# Interface edits in a minibinder against a mycobacterial short-chain dehydrogenase

The starting design is a 77-residue minibinder modelled against a short-chain dehydrogenase from Mycobacteriales, possibly a single domain of the enzyme.

Target sequence: MDLGLRDARAVVVGGGRGMGLATARCLADDGARVAVVARTAADLDRATDDLARRGSPDALGLVADACDEQRIEQVFAELGERWGGELNILINTAGPDVQGSFAELTDEQ

Starting design: SRAAERARILRRIRRAARRHRKNRKRPVVAVNVPEEPGDEEAAEAVLARILAAVREARGRPAPPGRDGDFDPIEIRP

The two are predicted to dock like this:
């Protein structure tokens, strides 16, 4: 489905497998530039090859643990340089799945 | 707790993204997605909900009084 994603620049944290990878694939099908972030380099290599075949004009993998704040900062710094400071879509699957309300998830102690 | 950990991770990621973003013409759509669906039938439904949320948010005007970012969208199994 084409909803104007050809100019979009998307980051998918946890995009090496599961729902993150499935989402990244759909974004690539629509022609978005997609950066996939995950802990396993081999998963990222396979994912980015797939995304490029699906039509993403800029598919890349960045190895990171989402819990590593400094590494995550580096990831977005690198993407800022690569994409001229443009970012449109941010998908996150990192962290344990939860069933609580979103308001509780955004409250920080 | 798991909820607090997930919220902290999402907040950290959004903060990093915001710090390195220069073009504010379009809002950033942030979506928190389950790593796994509940079952095989749920996987297709969850994916459809994720994509619908992305498409809908990209069609909306930017929220006033903000740097053009929407509140994060939570997708559950």
């Amino acid at each position: 489905m084409d909803l104007g994603l050809r100019d979009a620049r998307a980051v998918v944290v946890g995009g090496g497998r599961g729902m993150g990878l499935a989402t990244a694939r759909c974004l690539a099908d629509d022609g978005a530039r997609v950066a996939v972030v995950a802990r396993t380099a081999a998963d990222l290599d396979r994912a980015t090859d797939d995304l490029a075949r699906r039509g993403s004009p800029d598919a890349l993998g960045l190895v990171a643990d989402a819990c590593d704040e400094q590494r995550i900062e580096q990831v977005f710094a690198e993407l800022g340089e690569r994409w001229g400071g443009e970012l449109n879509i941010l998908i996150n699957t990192a962290g344990p799945d939860v069933q609580g309300s979103f308001a509780e998830l955004t409250d920080e102690q | 707790s798991r909820a607090a950990e997930r919220a902290r991770i999402l907040r950290r990621i959004r903060r990093a993204a915001r710090r390195h973003r220069k073009n504010r013409k379009r809002p950033v759509v942030a979506v928190n997605v389950p790593e796994e669906p509940g079952d095989e039938e749920a996987a297709e439904a969850v994916l459809a909900r994720i994509l619908a949320a992305v498409r809908e948010a990209r069609g909306r005007p930017a929220p006033p009084g903000r740097d053009g970012d929407f509140d994060p969208i939570e997708i559950r199994p």

The binder's first helix lies across target Phe76 and forms salt bridges with target Glu69 and Glu73. A binder strand, including Val29, Val31 and Val33, pairs through its backbone with target Asn88, Leu90 and Asn92. The second helix rests against target Met19, Cys26 and Ile89.

All structures and effects described here are computed predictions of the interface, not measurements. Each candidate carries edits to the reference, the best binder so far, which is initially the starting design.

## Arg26Lys/Arg76Lys

Arg26Lys/Arg76Lys is expected to leave binding essentially as is. Binder loop residue 26 keeps its positive charge and trades a salt bridge with target Asp7 for one with Glu86, plausibly an even exchange. Binder residue 76 has no lasting target contact in either form. Neither edit is retained.

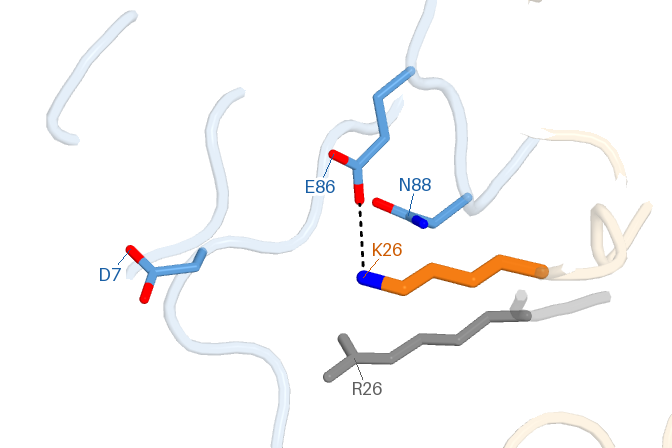
Arg26Lys near target Asp7, Glu86 and Asn88, with the old side chain gray, the new one orange and target residues blue. Only one of the repeated predictions is pictured each time, with dashes for its possible hydrogen bonds; the text goes by what most predictions agree on, which may be fewer bonds.

## Ala17Phe/Leu51Lys

Ala17Phe/Leu51Lys is predicted to be affinity-neutral. In the first helix, Phe17 keeps alanine's contacts with target Phe76 and Leu90 and adds Leu87, Asn88 and Ile89. In the second, Lys51 leaves target Cys26 for Leu5 and a salt bridge with Asp30. The binder shifts, and the added contacts bring no net advantage, so the reference stands.

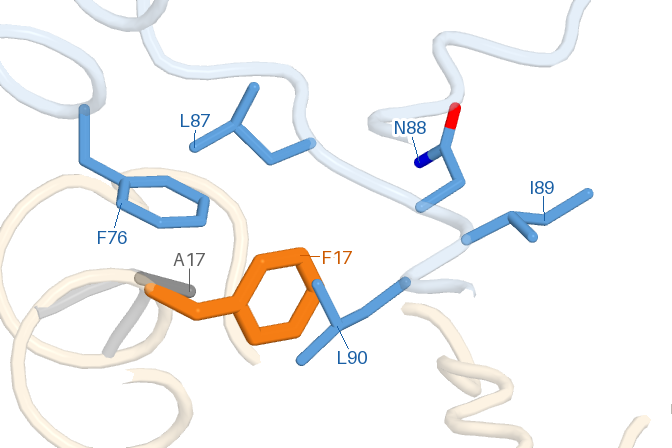
Ala17Phe with target Phe76, Leu87, Asn88, Ile89 and Leu90.

## Ala17Pro/Arg26Glu

The binder with Ala17Pro/Arg26Glu is a far weaker predicted hit than the reference and is dropped. It cannot be placed reliably on the target, so explanations are tentative. Proline lacks the amide hydrogen a helix needs and may distort the segment facing target Phe76, while Glu26 could repel target Asp7, arginine's former partner.

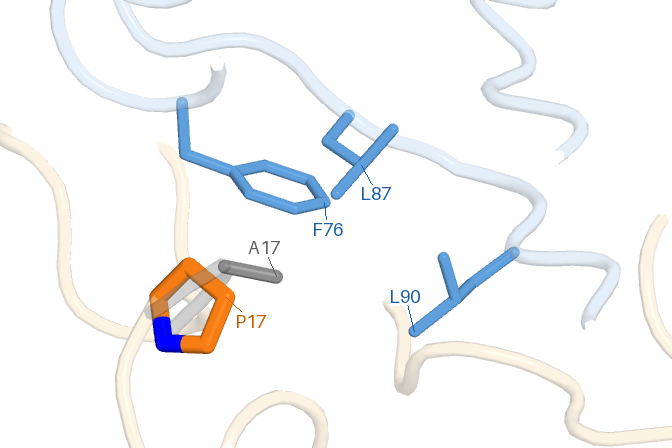
Ala17Pro, laid onto the earlier design's pose, with target Phe76, Leu87 and Leu90.

## His20Ile/Val33Tyr

The modelled interaction between the target and the His20Ile/Val33Tyr variant suffers. Ile20, in the first helix, touches target Phe76 and Gly80 but loses histidine's hydrogen bond to Glu73. Tyr33 preserves the strand's contacts and adds hydrogen bonds to target Thr23 and the Met19 backbone. The lost bond or the ring's bulk may outweigh these gains, and the pair is discarded.

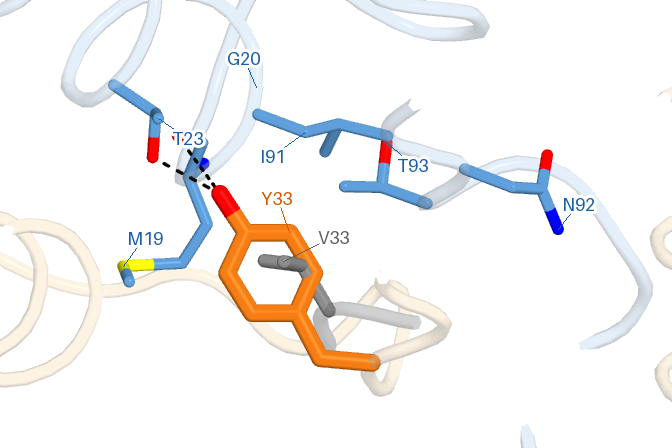
Val33Tyr with target Met19, Thr23, Ile91, Asn92 and Thr93.

## Val29Ile/Leu47Phe

Val29Ile/Leu47Phe looks like an even trade in predicted binding. Ile29 retains the backbone bonds to target Asn88 and Leu90. As the pose shifts, Phe47 in the second helix keeps target Cys26 but exchanges Ala22 and Thr23 for Leu5, Leu27 and Asp30. The ring seems to be accommodated without benefit, and the reference is unchanged.

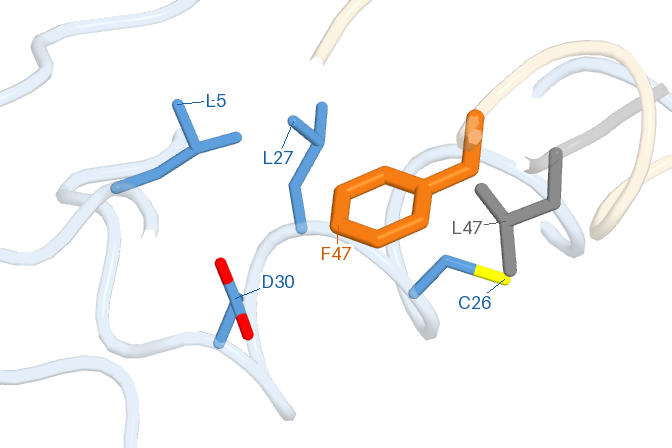
Leu47Phe with target Leu5, Cys26, Leu27 and Asp30, the old binder laid onto the new pose.

## His20Leu/Val33Ile

Relative to the reference, His20Leu/Val33Ile does essentially nothing to predicted binding and is not adopted. Leu20 gives up the hydrogen bond to target Glu73 but spreads over Phe76, Leu79, Gly80, Gly85 and Glu86, which may compensate. Ile33 reproduces valine's packing against target Met19, Ile91 and Thr93, as befits a similar branched hydrophobic side chain.

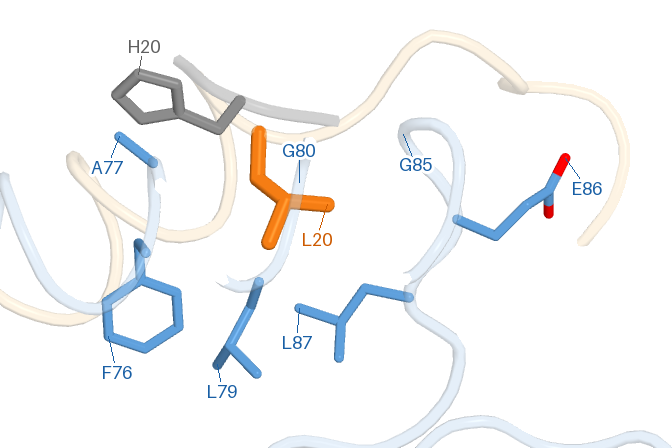
His20Leu with target Phe76, Ala77, Leu79, Gly80, Gly85 and Glu86.

## Leu51Asp/Glu74Asp

Leu51Asp/Glu74Asp is expected to weaken binding and is set aside. Asp51 leaves target Cys26 and lies against Leu3 and Leu5, while binder loop residue 74 still has no stable contact. An unpaired carboxylate beside leucines, in a region where lysine could reach target Asp30, is a plausible cost, although the edits are not separated.

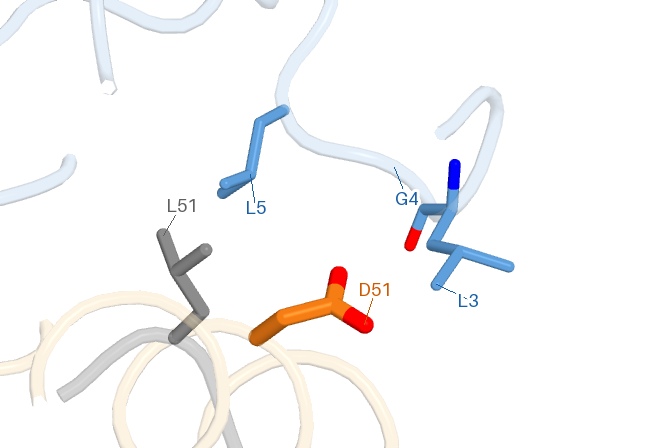
Leu51Asp with target Leu3, Gly4 and Leu5, the old binder laid onto the new pose.

## Val29Ile/Glu35Ala

Val29Ile/Glu35Ala is predicted to be affinity-neutral. Ile29 again preserves strand pairing, while Ala35 in the following loop loses both the salt bridge to target Arg17 and a backbone hydrogen bond to Asp97. The pose shifts with no net penalty, suggesting that these links are dispensable here. The reference stays.

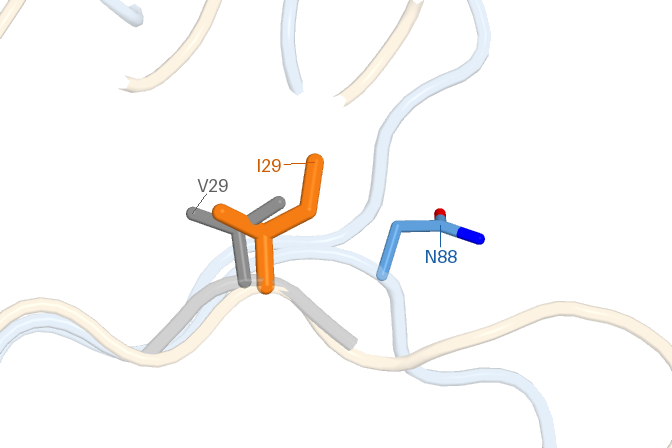
Val29Ile beside target Asn88.

## Arg15Lys/Glu74Lys

The binder with Arg15Lys/Glu74Lys is a weaker predicted hit and is not carried forward. Lys15 fails to maintain the first helix's salt bridge from this position to target Glu69, perhaps because lysine lacks arginine's reach and forked hydrogen-bonding group. Lys74 forms no persistent contact, but its charge reversal and a shift in pose may also matter.

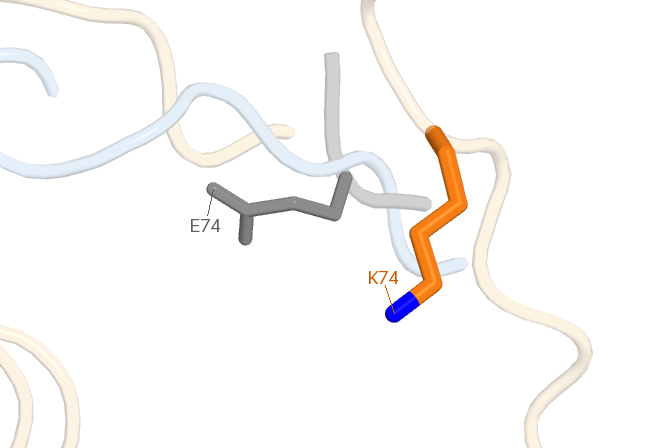
Glu74Lys, the old binder laid onto the new pose, with no target residue close enough to be drawn.

## Glu35Asp/Leu51Ser

The modelled interaction with the Glu35Asp/Leu51Ser variant is essentially unaffected. The shorter Asp35 only grazes target Arg17, Thr93 and Asp97, again suggesting that the salt bridge is optional. Ser51 replaces packing on target Cys26 with a hydrogen bond to the Leu3 backbone, so a small, uncharged polar residue appears tolerable. Neither edit is kept.

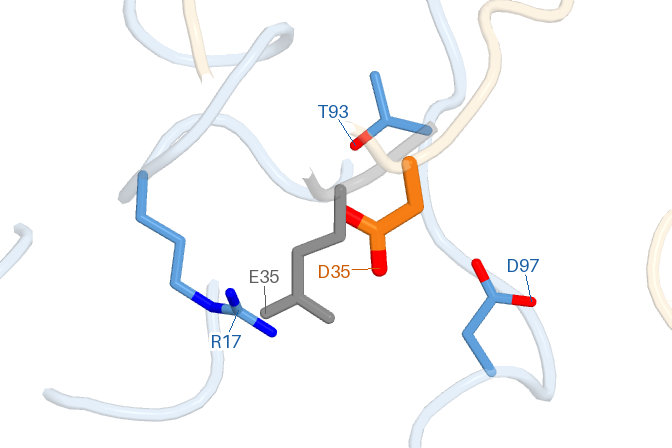
Glu35Asp with target Arg17, Thr93 and Asp97.

## Ile9Val/Val33Glu

Ile9Val/Val33Glu looks like a step backward in predicted binding and is dropped. Val9, in the first helix, loses target Ala94 and merely brushes Ala66 and Cys67. Glu33 keeps the backbone bond to target Asn92 but no longer packs against Met19, Ile91 and Thr93, a largely nonpolar patch ill suited to a charge. The binder shifts, and either loss could be responsible.

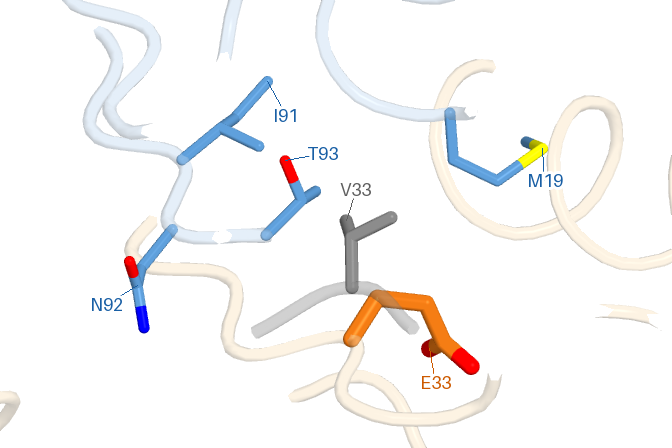
Val33Glu with target Met19, Ile91, Asn92 and Thr93.

## Glu36Arg/Leu47Arg

The predicted effect of Glu36Arg/Leu47Arg is to improve binding. Binder loop residue 36, previously at the fringe of the interface, now packs against target Met19 and forms a backbone hydrogen bond with it. Arg47 leaves target Ala22 and Thr23, keeps Cys26 and gains a salt bridge with Asp30. In the shifted pose, binder Ile50 also meets target Leu5 and Ile89.

Arginine's long aliphatic stem and charged tip plausibly suit this mixed surface, although neither edit can be credited alone. This candidate becomes the reference.

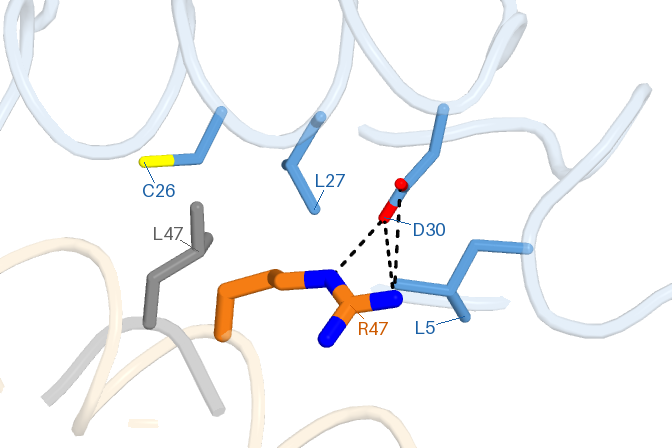
Leu47Arg with target Leu5, Cys26, Leu27 and Asp30, the old binder laid onto the new pose.

## Glu5Leu/Arg21Tyr

Glu5Leu/Arg21Tyr is expected to weaken binding. Leu5, in the first helix, keeps target Phe102 and adds Pro96. Just past that helix, Arg21 only skims target Gly85 and Leu87, whereas Tyr21 covers both, reaches Phe76, Leu79, Gly80 and Glu86, and hydrogen-bonds to the Gly80 backbone. Binder Arg6 and Lys22 lose some packing, but the contacts do not clearly explain the decline. The reference holds.

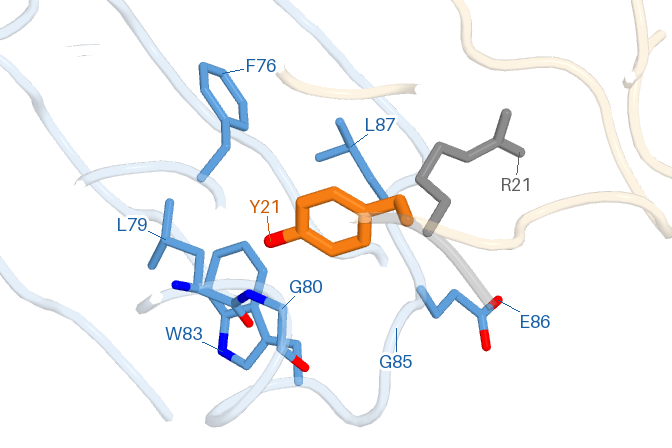
Arg21Tyr with target Phe76, Leu79, Gly80, Gly85, Glu86 and Leu87.

## Arg14Tyr/Arg58Val

Arg14Tyr/Arg58Val is predicted to be strongly affinity-reducing and is discarded. Tyr14, in the first helix, retains little of arginine's packing on target Leu90. Val58, in the second, loses both a salt bridge to target Asp2 and a hydrogen bond to the Gly4 backbone, neither of which its side chain can form. Both helices may therefore lose an anchor.

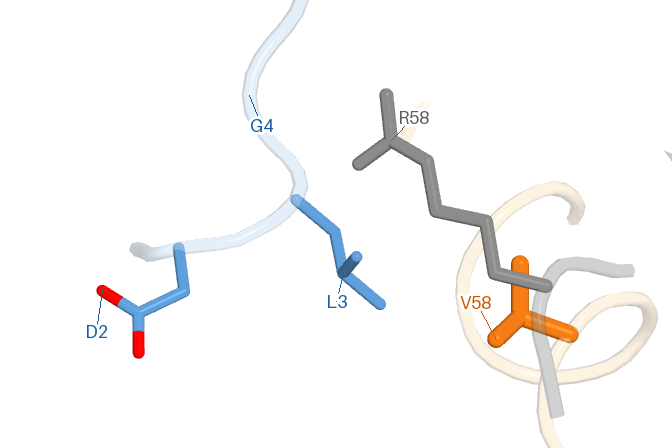
Arg58Val with target Asp2, Leu3 and Gly4.

## Glu5Pro/Arg21Leu

The binder with Glu5Pro/Arg21Leu is a predicted hit comparable to the reference, which stays. Pro5 loses target Phe102 and sits loosely by Pro96 and Val98. Leu21 turns arginine's marginal contact into packing on target Phe76, Leu79, Gly80, Gly85 and Leu87. The edits may offset each other, or both may matter little.

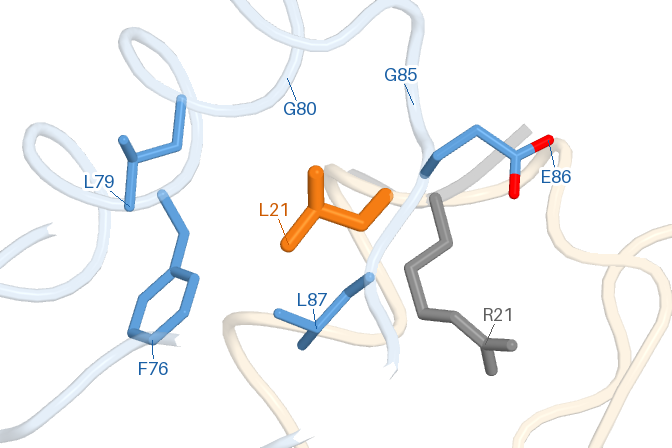
Arg21Leu with target Phe76, Leu79, Gly80, Gly85 and Leu87.

## Ile13Gln/Arg21Leu

The modelled interaction with the Ile13Gln/Arg21Leu variant benefits. In the first helix, Gln13 keeps isoleucine's packing on target Val13, Phe76 and Leu90 and adds a hydrogen bond to Asn92. Leu21 again covers target Phe76, Gly80, Gly85 and Leu87. Its earlier neutral result suggests a contribution from glutamine's amide, but Pro5 could have masked a gain there, so credit remains with the pair. Both edits are retained.

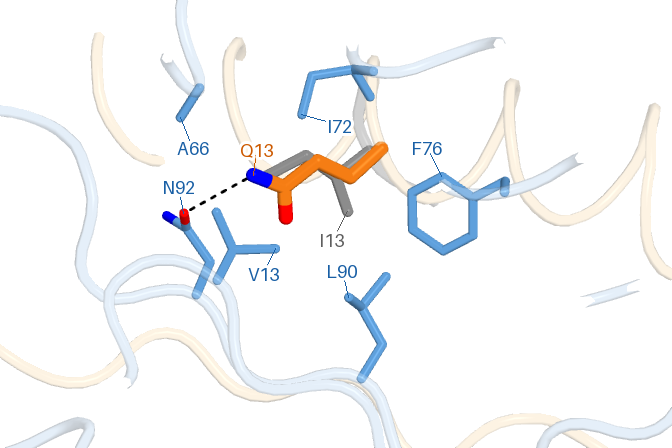
Ile13Gln with target Val13, Phe76, Leu90 and Asn92.

## Final design and target preferences

The best design is Ile13Gln/Arg21Leu/Glu36Arg/Leu47Arg. Its predicted binding is far better than that of the starting design, and its interface is modelled with confidence.

Final sequence: SRAAERARILRRQRRAARRHLKNRKRPVVAVNVPERPGDEEAAEAVRARILAAVREARGRPAPPGRDGDFDPIEIRP

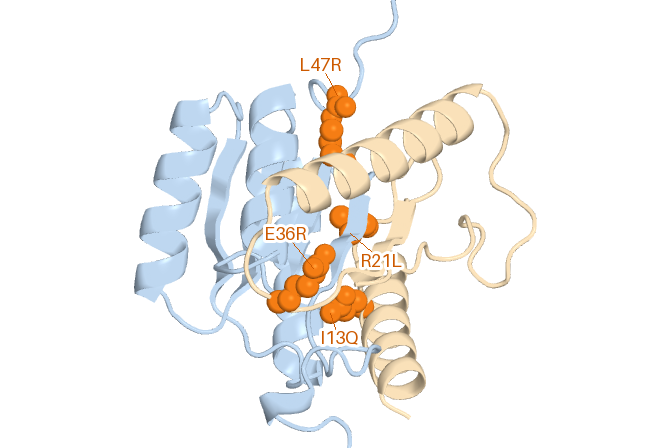
The final complex, with the target pale blue, the binder pale orange and side chains that differ from the start as orange spheres.

The predictions favor a binder strand paired with target Asn88, Leu90 and Asn92, with valine or isoleucine at binder position 33 against target Met19 and Ile91. Around target Phe76, they favor Leu21 together with Gln13, which both packs and hydrogen-bonds to target Asn92. Binder arginines at positions 12, 19, 47 and 58 meet target Glu69, Glu73, Asp30 and Asp2, respectively, while Arg36 lies against target Met19. Binder positions 29 and 35 appear more forgiving.

Because the edits come in pairs, the cautions are provisional. The predictions disfavor candidates with proline at binder position 17, acidic residues at 26, 33 or 51, tyrosine at 21 or 33, or replacements for Arg14, Arg15 or Arg58. Extra contacts alone are not enough: the favored designs combine nonpolar packing with polar groups that find a partner on the target.